The target was a DinB-like domain-containing protein from Streptomycetaceae: MSGWQGLALLMFRQVRAELTRMVDAGALGREPGPDANSAAWLVWHVARGQDRNLSELAGLPQVYVEQGWAARFGRPADPSDTGYGHTPAEAAAFRGAGAPGAAVLLGYLDAVHDRVEGYLAAAPAGDLARTAPSPTLGTAESVEARLAAQLADSLAHVGQLGLLPD

The starting design was a 64-residue minibinder: MIMFEQLKKLKDEEEARFFLKMLSYAYKKYGMKKGDELVDELFEALENGESVIEVFEEFKKENS

Predicted structure:
Amino acid sequence: MSGWQGLALLMFRQVRAELTRMVDAGALGREPGPDANSAAWLVWHVARGQDRNLSELAGLPQVYVEQGWAARFGRPADPSDTGYGHTPAEAAAFRGAGAPGAAVLLGYLDAVHDRVEGYLAAAPAGDLARTAPSPTLGTAESVEARLAAQLADSLAHVGQLGLLPD
Amino acid sequence: MIMFEQLKKLKDEEEARFFLKMLSYAYKKYGMKKGDELVDELFEALENGESVIEVFEEFKKENS
């Protein structure tokens, strides 16, 4: 495993660890303020983004569709549904009694993390330079650009857990 | 955008966890809008090879 693969894995592991820690510490039960995302949405969104990007980089169907997680969330099996661009009304599905629970959220997060580890372990050392079109985003960025954007998005959304009341 | 070469500033698991704590502090202390501003500056510091800690402390002084 090359230096960039080990470094990416370190950061993705920290994202997963913090999301798991916050859910285990009761974050799903904390009422978000009017400008904040719920913990359920944050976990789901981070996992969805990683699934889209890392599955596509690996040349595999997204875990969300392939392993039937969309149904477990009560949602259509839409590989483009990641919460990016959600209106407040769309985000509301992740609040209150109808929101996904810890078991489905952490189960999906773990399944996606296996995809992340699988790609990083198998990727050639030179893979960062490869052009990696996204059939769901319609872009044709490098592997490096896609990984960097997904990692930054994941880290920032983990940070947003700080908006939740204690 | 963060380049993996610049993630070397986060040399180990302890420094990566500390960076995550900075991001959480940004939102907890300043809310969504100001939090986003600080978070953007921290990622820019990583991208430009600048000191993340110095940027963090300067922002705190300017917004204290």

The site was mostly helical and nonpolar. Binder helix 1 lay against target W4, A8, M11, L128, L147 and L151. Helix 2 ran from target L10 and Q14 across L155 and G159 to D166, and helix 3 covered target A152, L155, Q160 and L163. All structures and binding effects here were inferred by computation, not observed. Mutations always refer to the binder, and the baseline is the best design at the time.

## Candidate 1: M3T+R17K+M32K

The M3T+R17K+M32K variant's affinity was estimated to be higher than the starting design's. In binder helix 3, K32 kept methionine's contact with target L163 and exchanged Q160 for D35, plausibly a good setting for a long side chain with a positive tip. Binder K17 settled against target Q14, while T3 loosened from target E144. No single mutation could be credited, and all three entered the baseline.

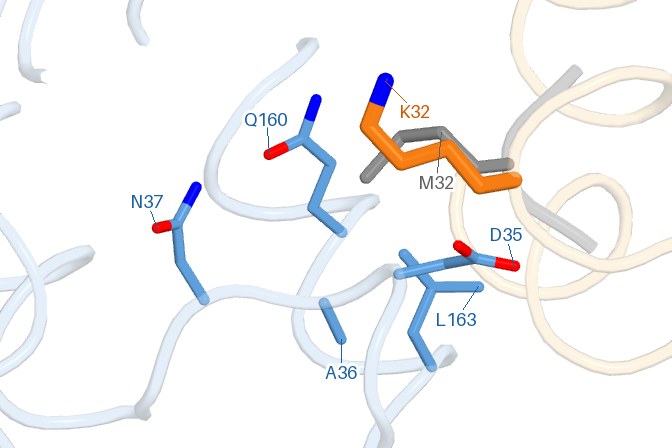
M32K near target D35, Q160 and L163, with the old side chain gray, the new one orange and target residues blue. These views use one predicted model apiece and draw its polar contacts as dashes; a bond that most other predictions lack is treated as absent in the text.

## Candidate 2: I2R+K17R+Y27F

Given I2R+K17R+Y27F, predicted binding dropped sharply, and the binder could not be placed reliably. In helix 2, Y27 had covered target G159, Q160, G162 and L163, and K17 had met target Q14. Losing the tyrosine hydroxyl, reverting position 17 or putting a charge near target A148 and A152 could each have contributed.

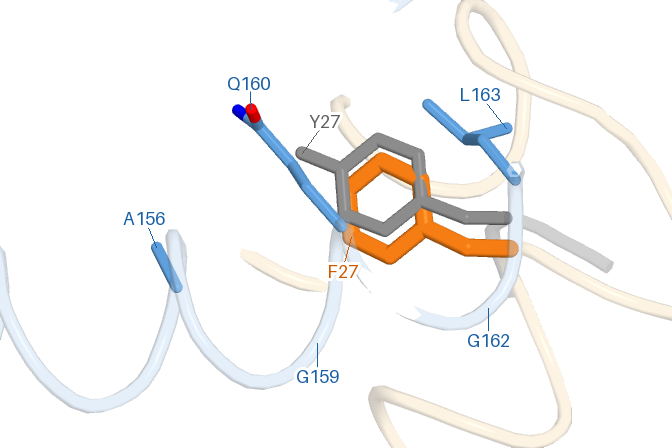
Y27F beside target G159, Q160, G162 and L163.

## Candidate 3: F19S+L20F+V39I

After F19S+L20F+V39I, the binder showed a large computed loss in affinity, with no dependable bound structure. In helix 2, F19 and L20 had both leaned on target L155, while V39 in helix 3 had only grazed target A156. Removing one ring and adding another next door may have spoiled that fit.

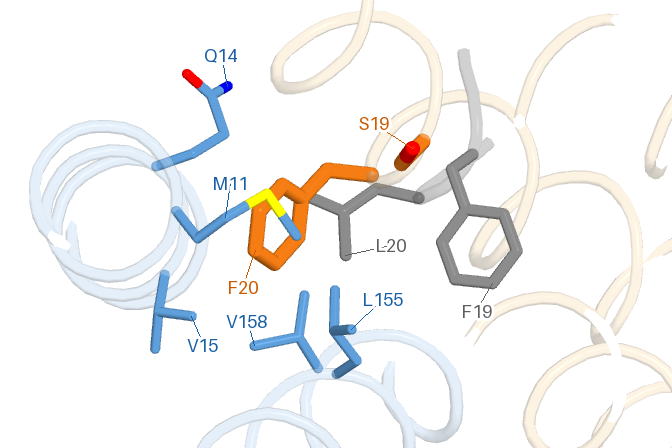
L20F and F19S with target M11, Q14, L155 and V158.

## Candidate 4: G31R+F43Y

G31R+F43Y was modelled as a strongly affinity-reducing change, and the binding mode became uncertain. Binder F43 had rested on target A152 and L155, whose side chains offer a hydroxyl no partner. Replacing the binder's loop glycine near target L163 could also have strained the backbone.

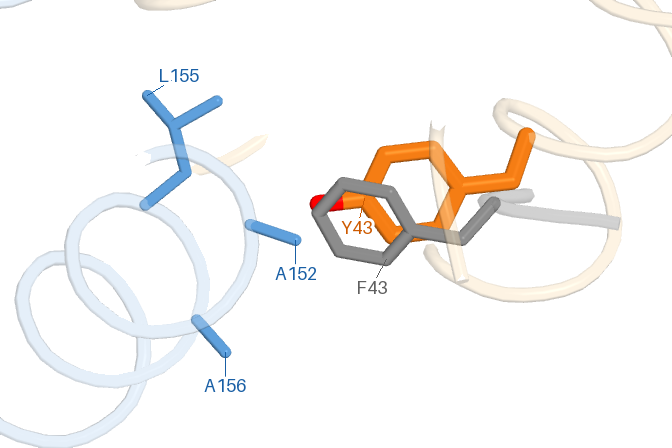
F43Y next to target A152, L155 and A156.

## Candidate 5: L20F

With L20F alone, affinity was estimated to be far below the baseline's, and no trustworthy complex emerged. Binder L20 had nestled among target Q14, L155 and V158, a spot that apparently suited a branched side chain better than a broad, rigid ring. This mutation could have sufficed to explain candidate 3.

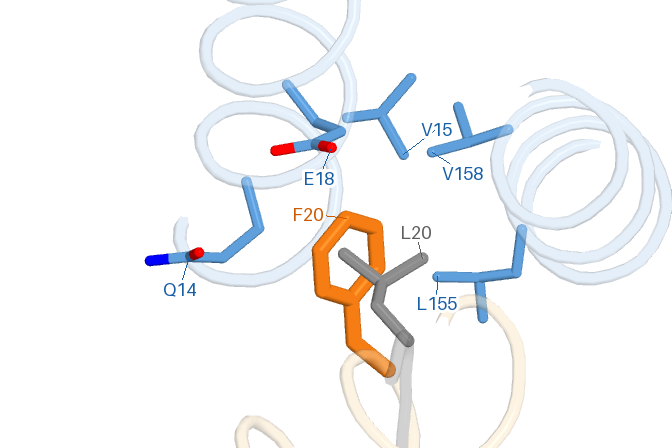
L20F among target Q14, V15, L155 and V158.

## Candidate 6: A16L+S24K

Given A16L+S24K, predicted binding rose greatly. Both small helix 2 residues had only skimmed the target. Binder L16 now reached target L10, M11 and Q14, while K24 lay against target G159 and formed a salt bridge with E18, despite the nearby positive charge of target R21.

These gains seemingly outweighed the loss of a backbone hydrogen bond from binder F4 to target E144 and of packing by binder L10 and F19. Both mutations were carried forward.

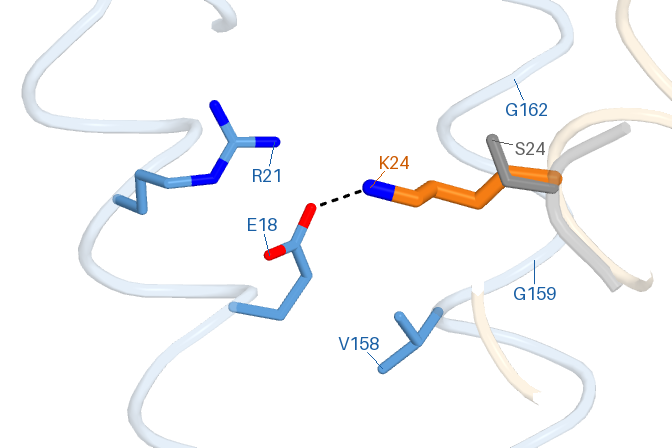
S24K with target E18, R21 and G159.

## Candidate 7: Y27R

After Y27R, the binder showed a steep predicted loss in affinity, and its position on the target was unresolved. Target G159 and G162 have no side chains, leaving a surface on which the tyrosine ring could lie. Flexible, charged arginine was probably a poor substitute.

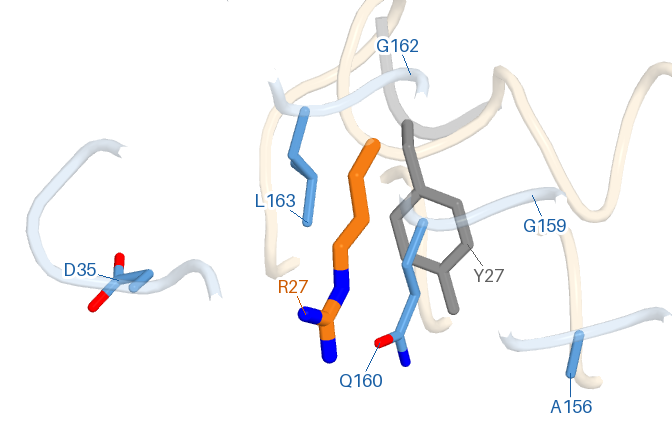
Y27R, overlaid on the earlier design's pose, near target G159, Q160, G162 and L163.

## Candidate 8: K24N

K24N was computed to be an affinity-neutral change. Asparagine gave up the salt bridge to target E18, but avoided the like charge of R21 and hydrogen-bonded to the target backbone at V158 and G159. The salt bridge therefore looked replaceable. The baseline kept K24.

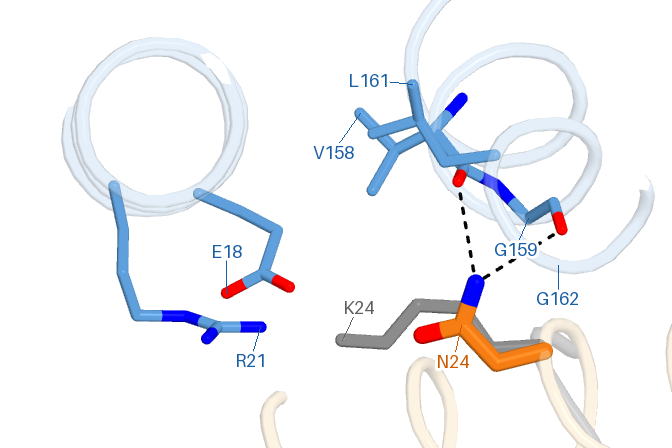
K24N beside target E18, R21, V158 and G159.

## Candidate 9: E13F+K28Y

The E13F+K28Y variant's affinity was estimated to be much lower than the baseline's, with no reliable placement. Binder K28 had touched target G162 and paired with D166, a salt bridge that tyrosine cannot make. Binder E13 had only brushed target L10 and Q14, though a ring there may also have been costly.

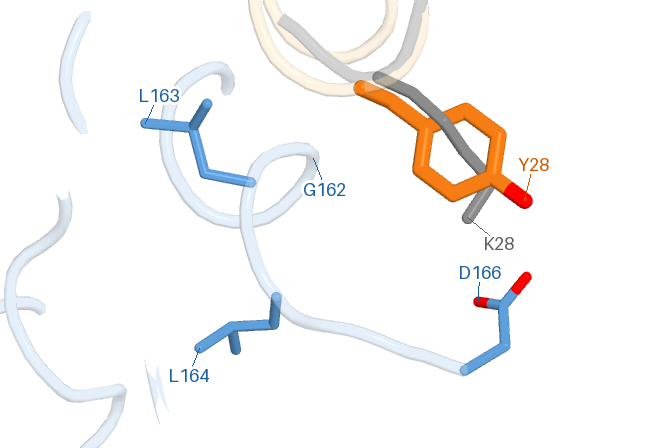
K28Y, overlaid on the earlier design's pose, near target G162 and D166.

## Candidate 10: L10S+F19T+F43L

Given L10S+F19T+F43L, modelled binding fell heavily. The smaller, polar S10 and T19 lost their predecessors' faint contacts with target M11 and L155. Binder position 43 shifted from target A152 and A156 to L151 and A152, and binder L7 left target L151. Trimming these hydrophobic side chains may have unsettled the binder's own core as well as the interface.

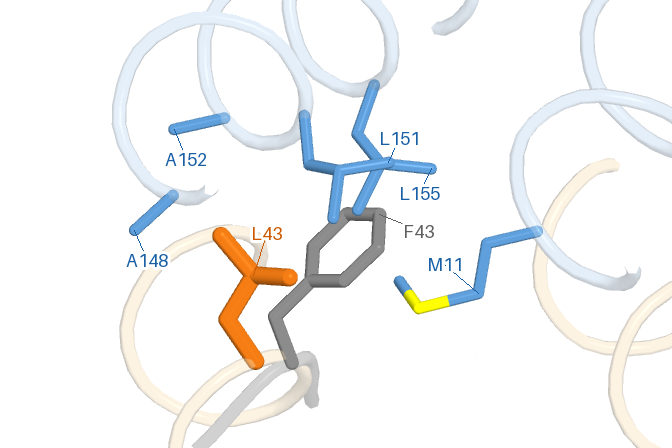
F43L near target L151, A152 and L155, with the old binder overlaid on the new pose.

## Candidate 11: D12N

After D12N, the binder showed predicted parity with the baseline. Either side chain at this loop position only grazed target L10, suggesting that the charge mattered little. D12 was retained.

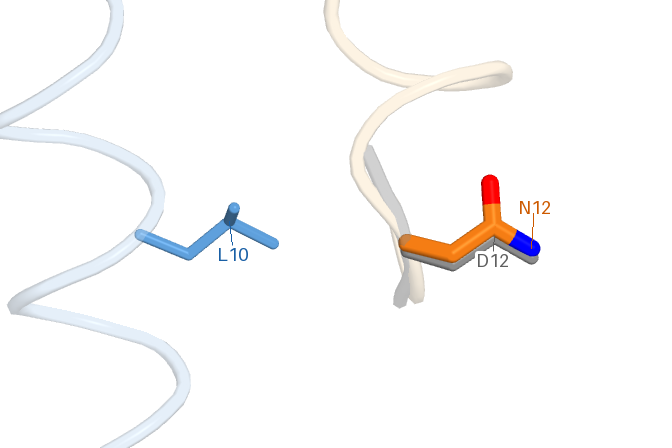
D12N next to target L10.

## Candidate 12: L10I+F19V+K28N

L10I+F19V+K28N was predicted to reduce affinity severely. Binder N28 hydrogen-bonded to the backbone of target G162 but lacked the salt bridge to D166. Binder I10 sat more firmly on target M11, while V19 and L23 lost hold of target L155. As in candidate 9, the missing charge pair was a plausible cause, but it was not isolated.

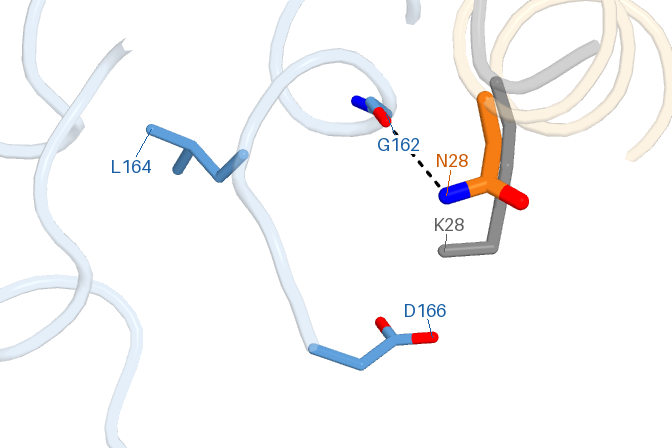
K28N with target G162, L164 and D166.

## Candidate 13: F4M

The F4M variant's affinity was estimated to exceed the baseline's. In helix 1, phenylalanine had contacted target W4, A8, E144 and L151. Methionine kept these, added target L7, L128, L147 and A148, and restored the backbone hydrogen bond to E144. Its flexible chain probably followed the pocket more closely than a ring could. Binder I2 and L10 also closed onto target A148 and M11, respectively. M4 joined the baseline.

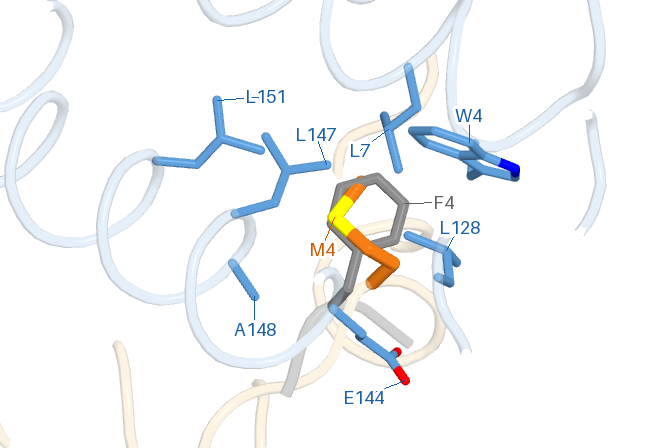
F4M among target W4, L7, L128, E144, L147, A148 and L151.

## Candidate 14: L42Q

Given L42Q, predicted binding stayed level. Neither residue at this helix 3 position made lasting contact with the target, which may explain why a polar replacement was tolerated despite some contact shifts elsewhere. It was not adopted.

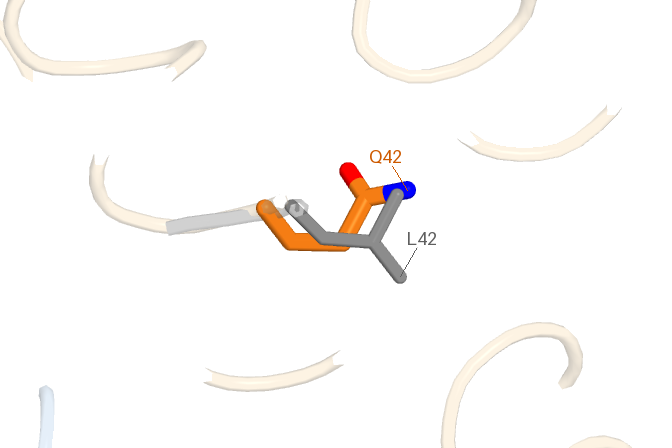
L42Q, with no target residue close enough to be drawn.

## Candidate 15: I2L+K11S

After I2L+K11S, computed affinity roughly matched the baseline's. Binder L2 sat more loosely on target A148 than isoleucine had, and S11 in helix 1 skimmed target L7 and L10 just as lysine had. Both positions seemed peripheral, and the baseline was unchanged.

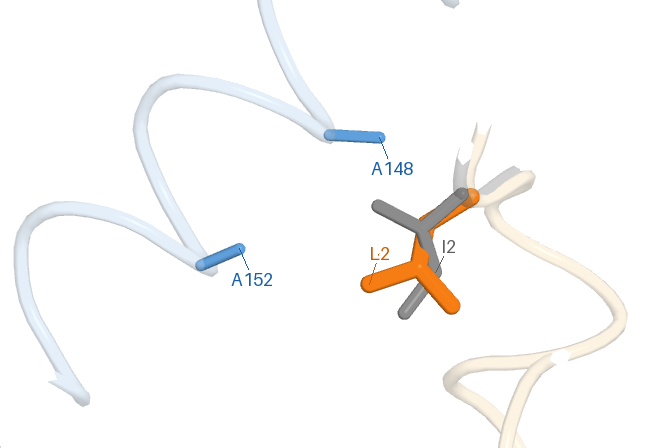
I2L beside target A148 and A152.

## Candidate 16: I2L+E58K

I2L+E58K was modelled as an affinity-neutral change. Binder L2 again only brushed target A148 and A152. Position 58 in helix 4 stayed off the interface with either charge, consistent with the lack of effect. Neither mutation was kept.

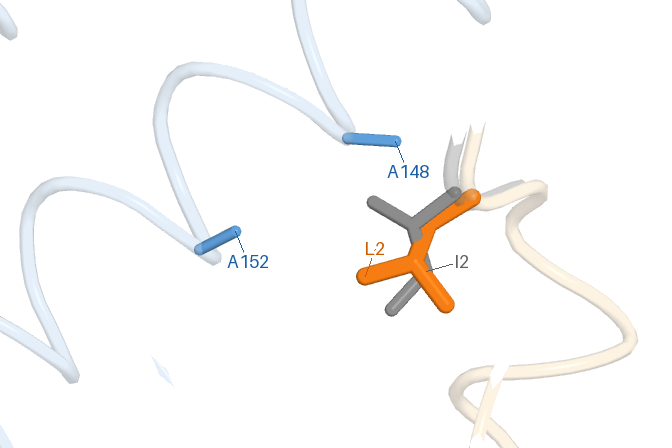
I2L near target A148 and A152.

## Candidate 17: L16Y+Y27F+F43Q

The L16Y+Y27F+F43Q variant's affinity was estimated to be far below the baseline's, and no credible bound arrangement was found. The mutations put a larger, more polar group against target L10 and M11, removed the hydroxyl from the ring over target G159, and set an amide beside target A152 and A156. Y27F had also appeared in candidate 2, again in company, so its own effect remained unknown.

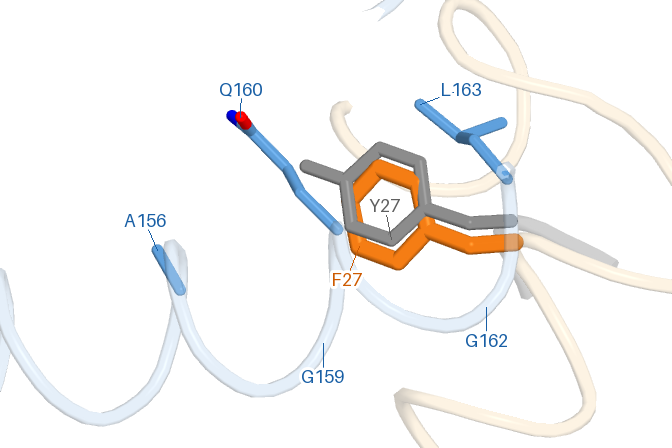
Y27F with target G159, Q160, G162 and L163.

## Candidate 18: M4F+L16A+K32M

Given M4F+L16A+K32M, expected binding dropped steeply. Each mutation restored a starting residue. Binder F4 lost target L7, L147 and the hydrogen bond to E144, A16 no longer reached target L10, and M32 traded target D35 for Q160. This supported the earlier substitutions as a group without separating their contributions.

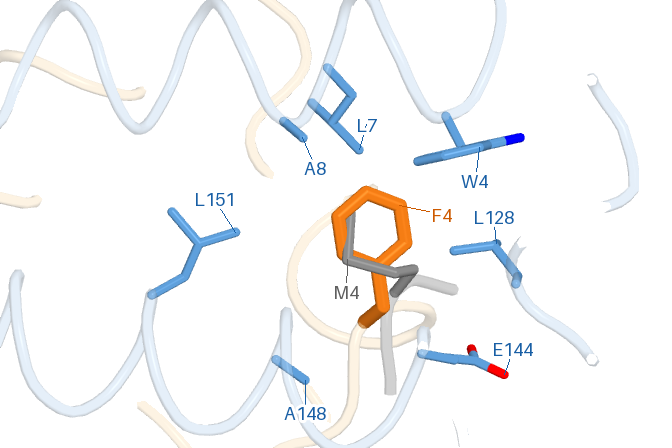
M4F among target W4, L7, A8, L128, E144, A148 and L151.

## Candidate 19: K8Y+L20F+K28F

After K8Y+L20F+K28F, the binder showed a large predicted loss in affinity. Binder Y8 still met target L7, and F28 stayed on target G162 but could not pair with D166. Binder F20 kept leucine's partners and added target V15. Since L20F alone had already been unfavorable on an earlier baseline, broader contact there apparently did not mean a better fit.

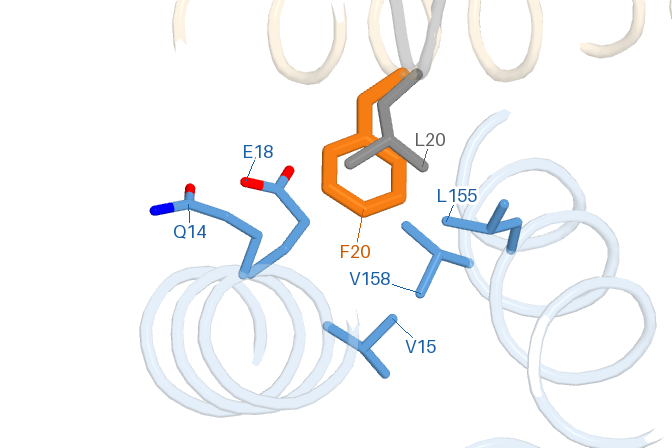
L20F beside target Q14, V15, L155 and V158.

## Overall best design

Candidate 13 was the best design, carrying M3T+F4M+A16L+R17K+S24K+M32K, and was predicted to bind far better than the start, with a confidently modelled interface.

Its sequence was: MITMEQLKKLKDEEELKFFLKMLKYAYKKYGKKKGDELVDELFEALENGESVIEVFEEFKKENS

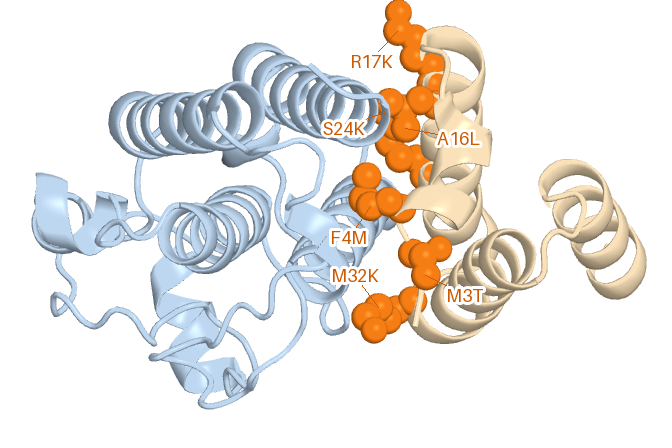
The whole final complex, with the target pale blue, the binder pale orange and side chains that differ from the start as orange spheres.

## What this target wants from a binder

The predictions favored a run of well-fitted hydrophobic side chains. Flexible methionine at binder position 4 suited the pocket around target W4, L128 and L147. Leucine at 20 suited target Q14, L155 and V158, and tyrosine at 27 suited the surface at target G159 and G162. Combined mutations also pointed, less directly, to leucine at 16 over target L10 and M11 and phenylalanine at 43 over target A152 and A156.

Around that run, the predictions favored lysines near target acids: binder K24 by E18, K28 by D166 and K32 by D35. Asparagine served about equally at 24, while 28 and 32 were never tested alone. The mutations tried at binder 11, 12, 42 and 58 made little predicted difference.

The clearest things to avoid were phenylalanine at 20 and arginine at 27. The predictions also disfavored every combination that replaced binder K28, replaced F43 or shrank F19.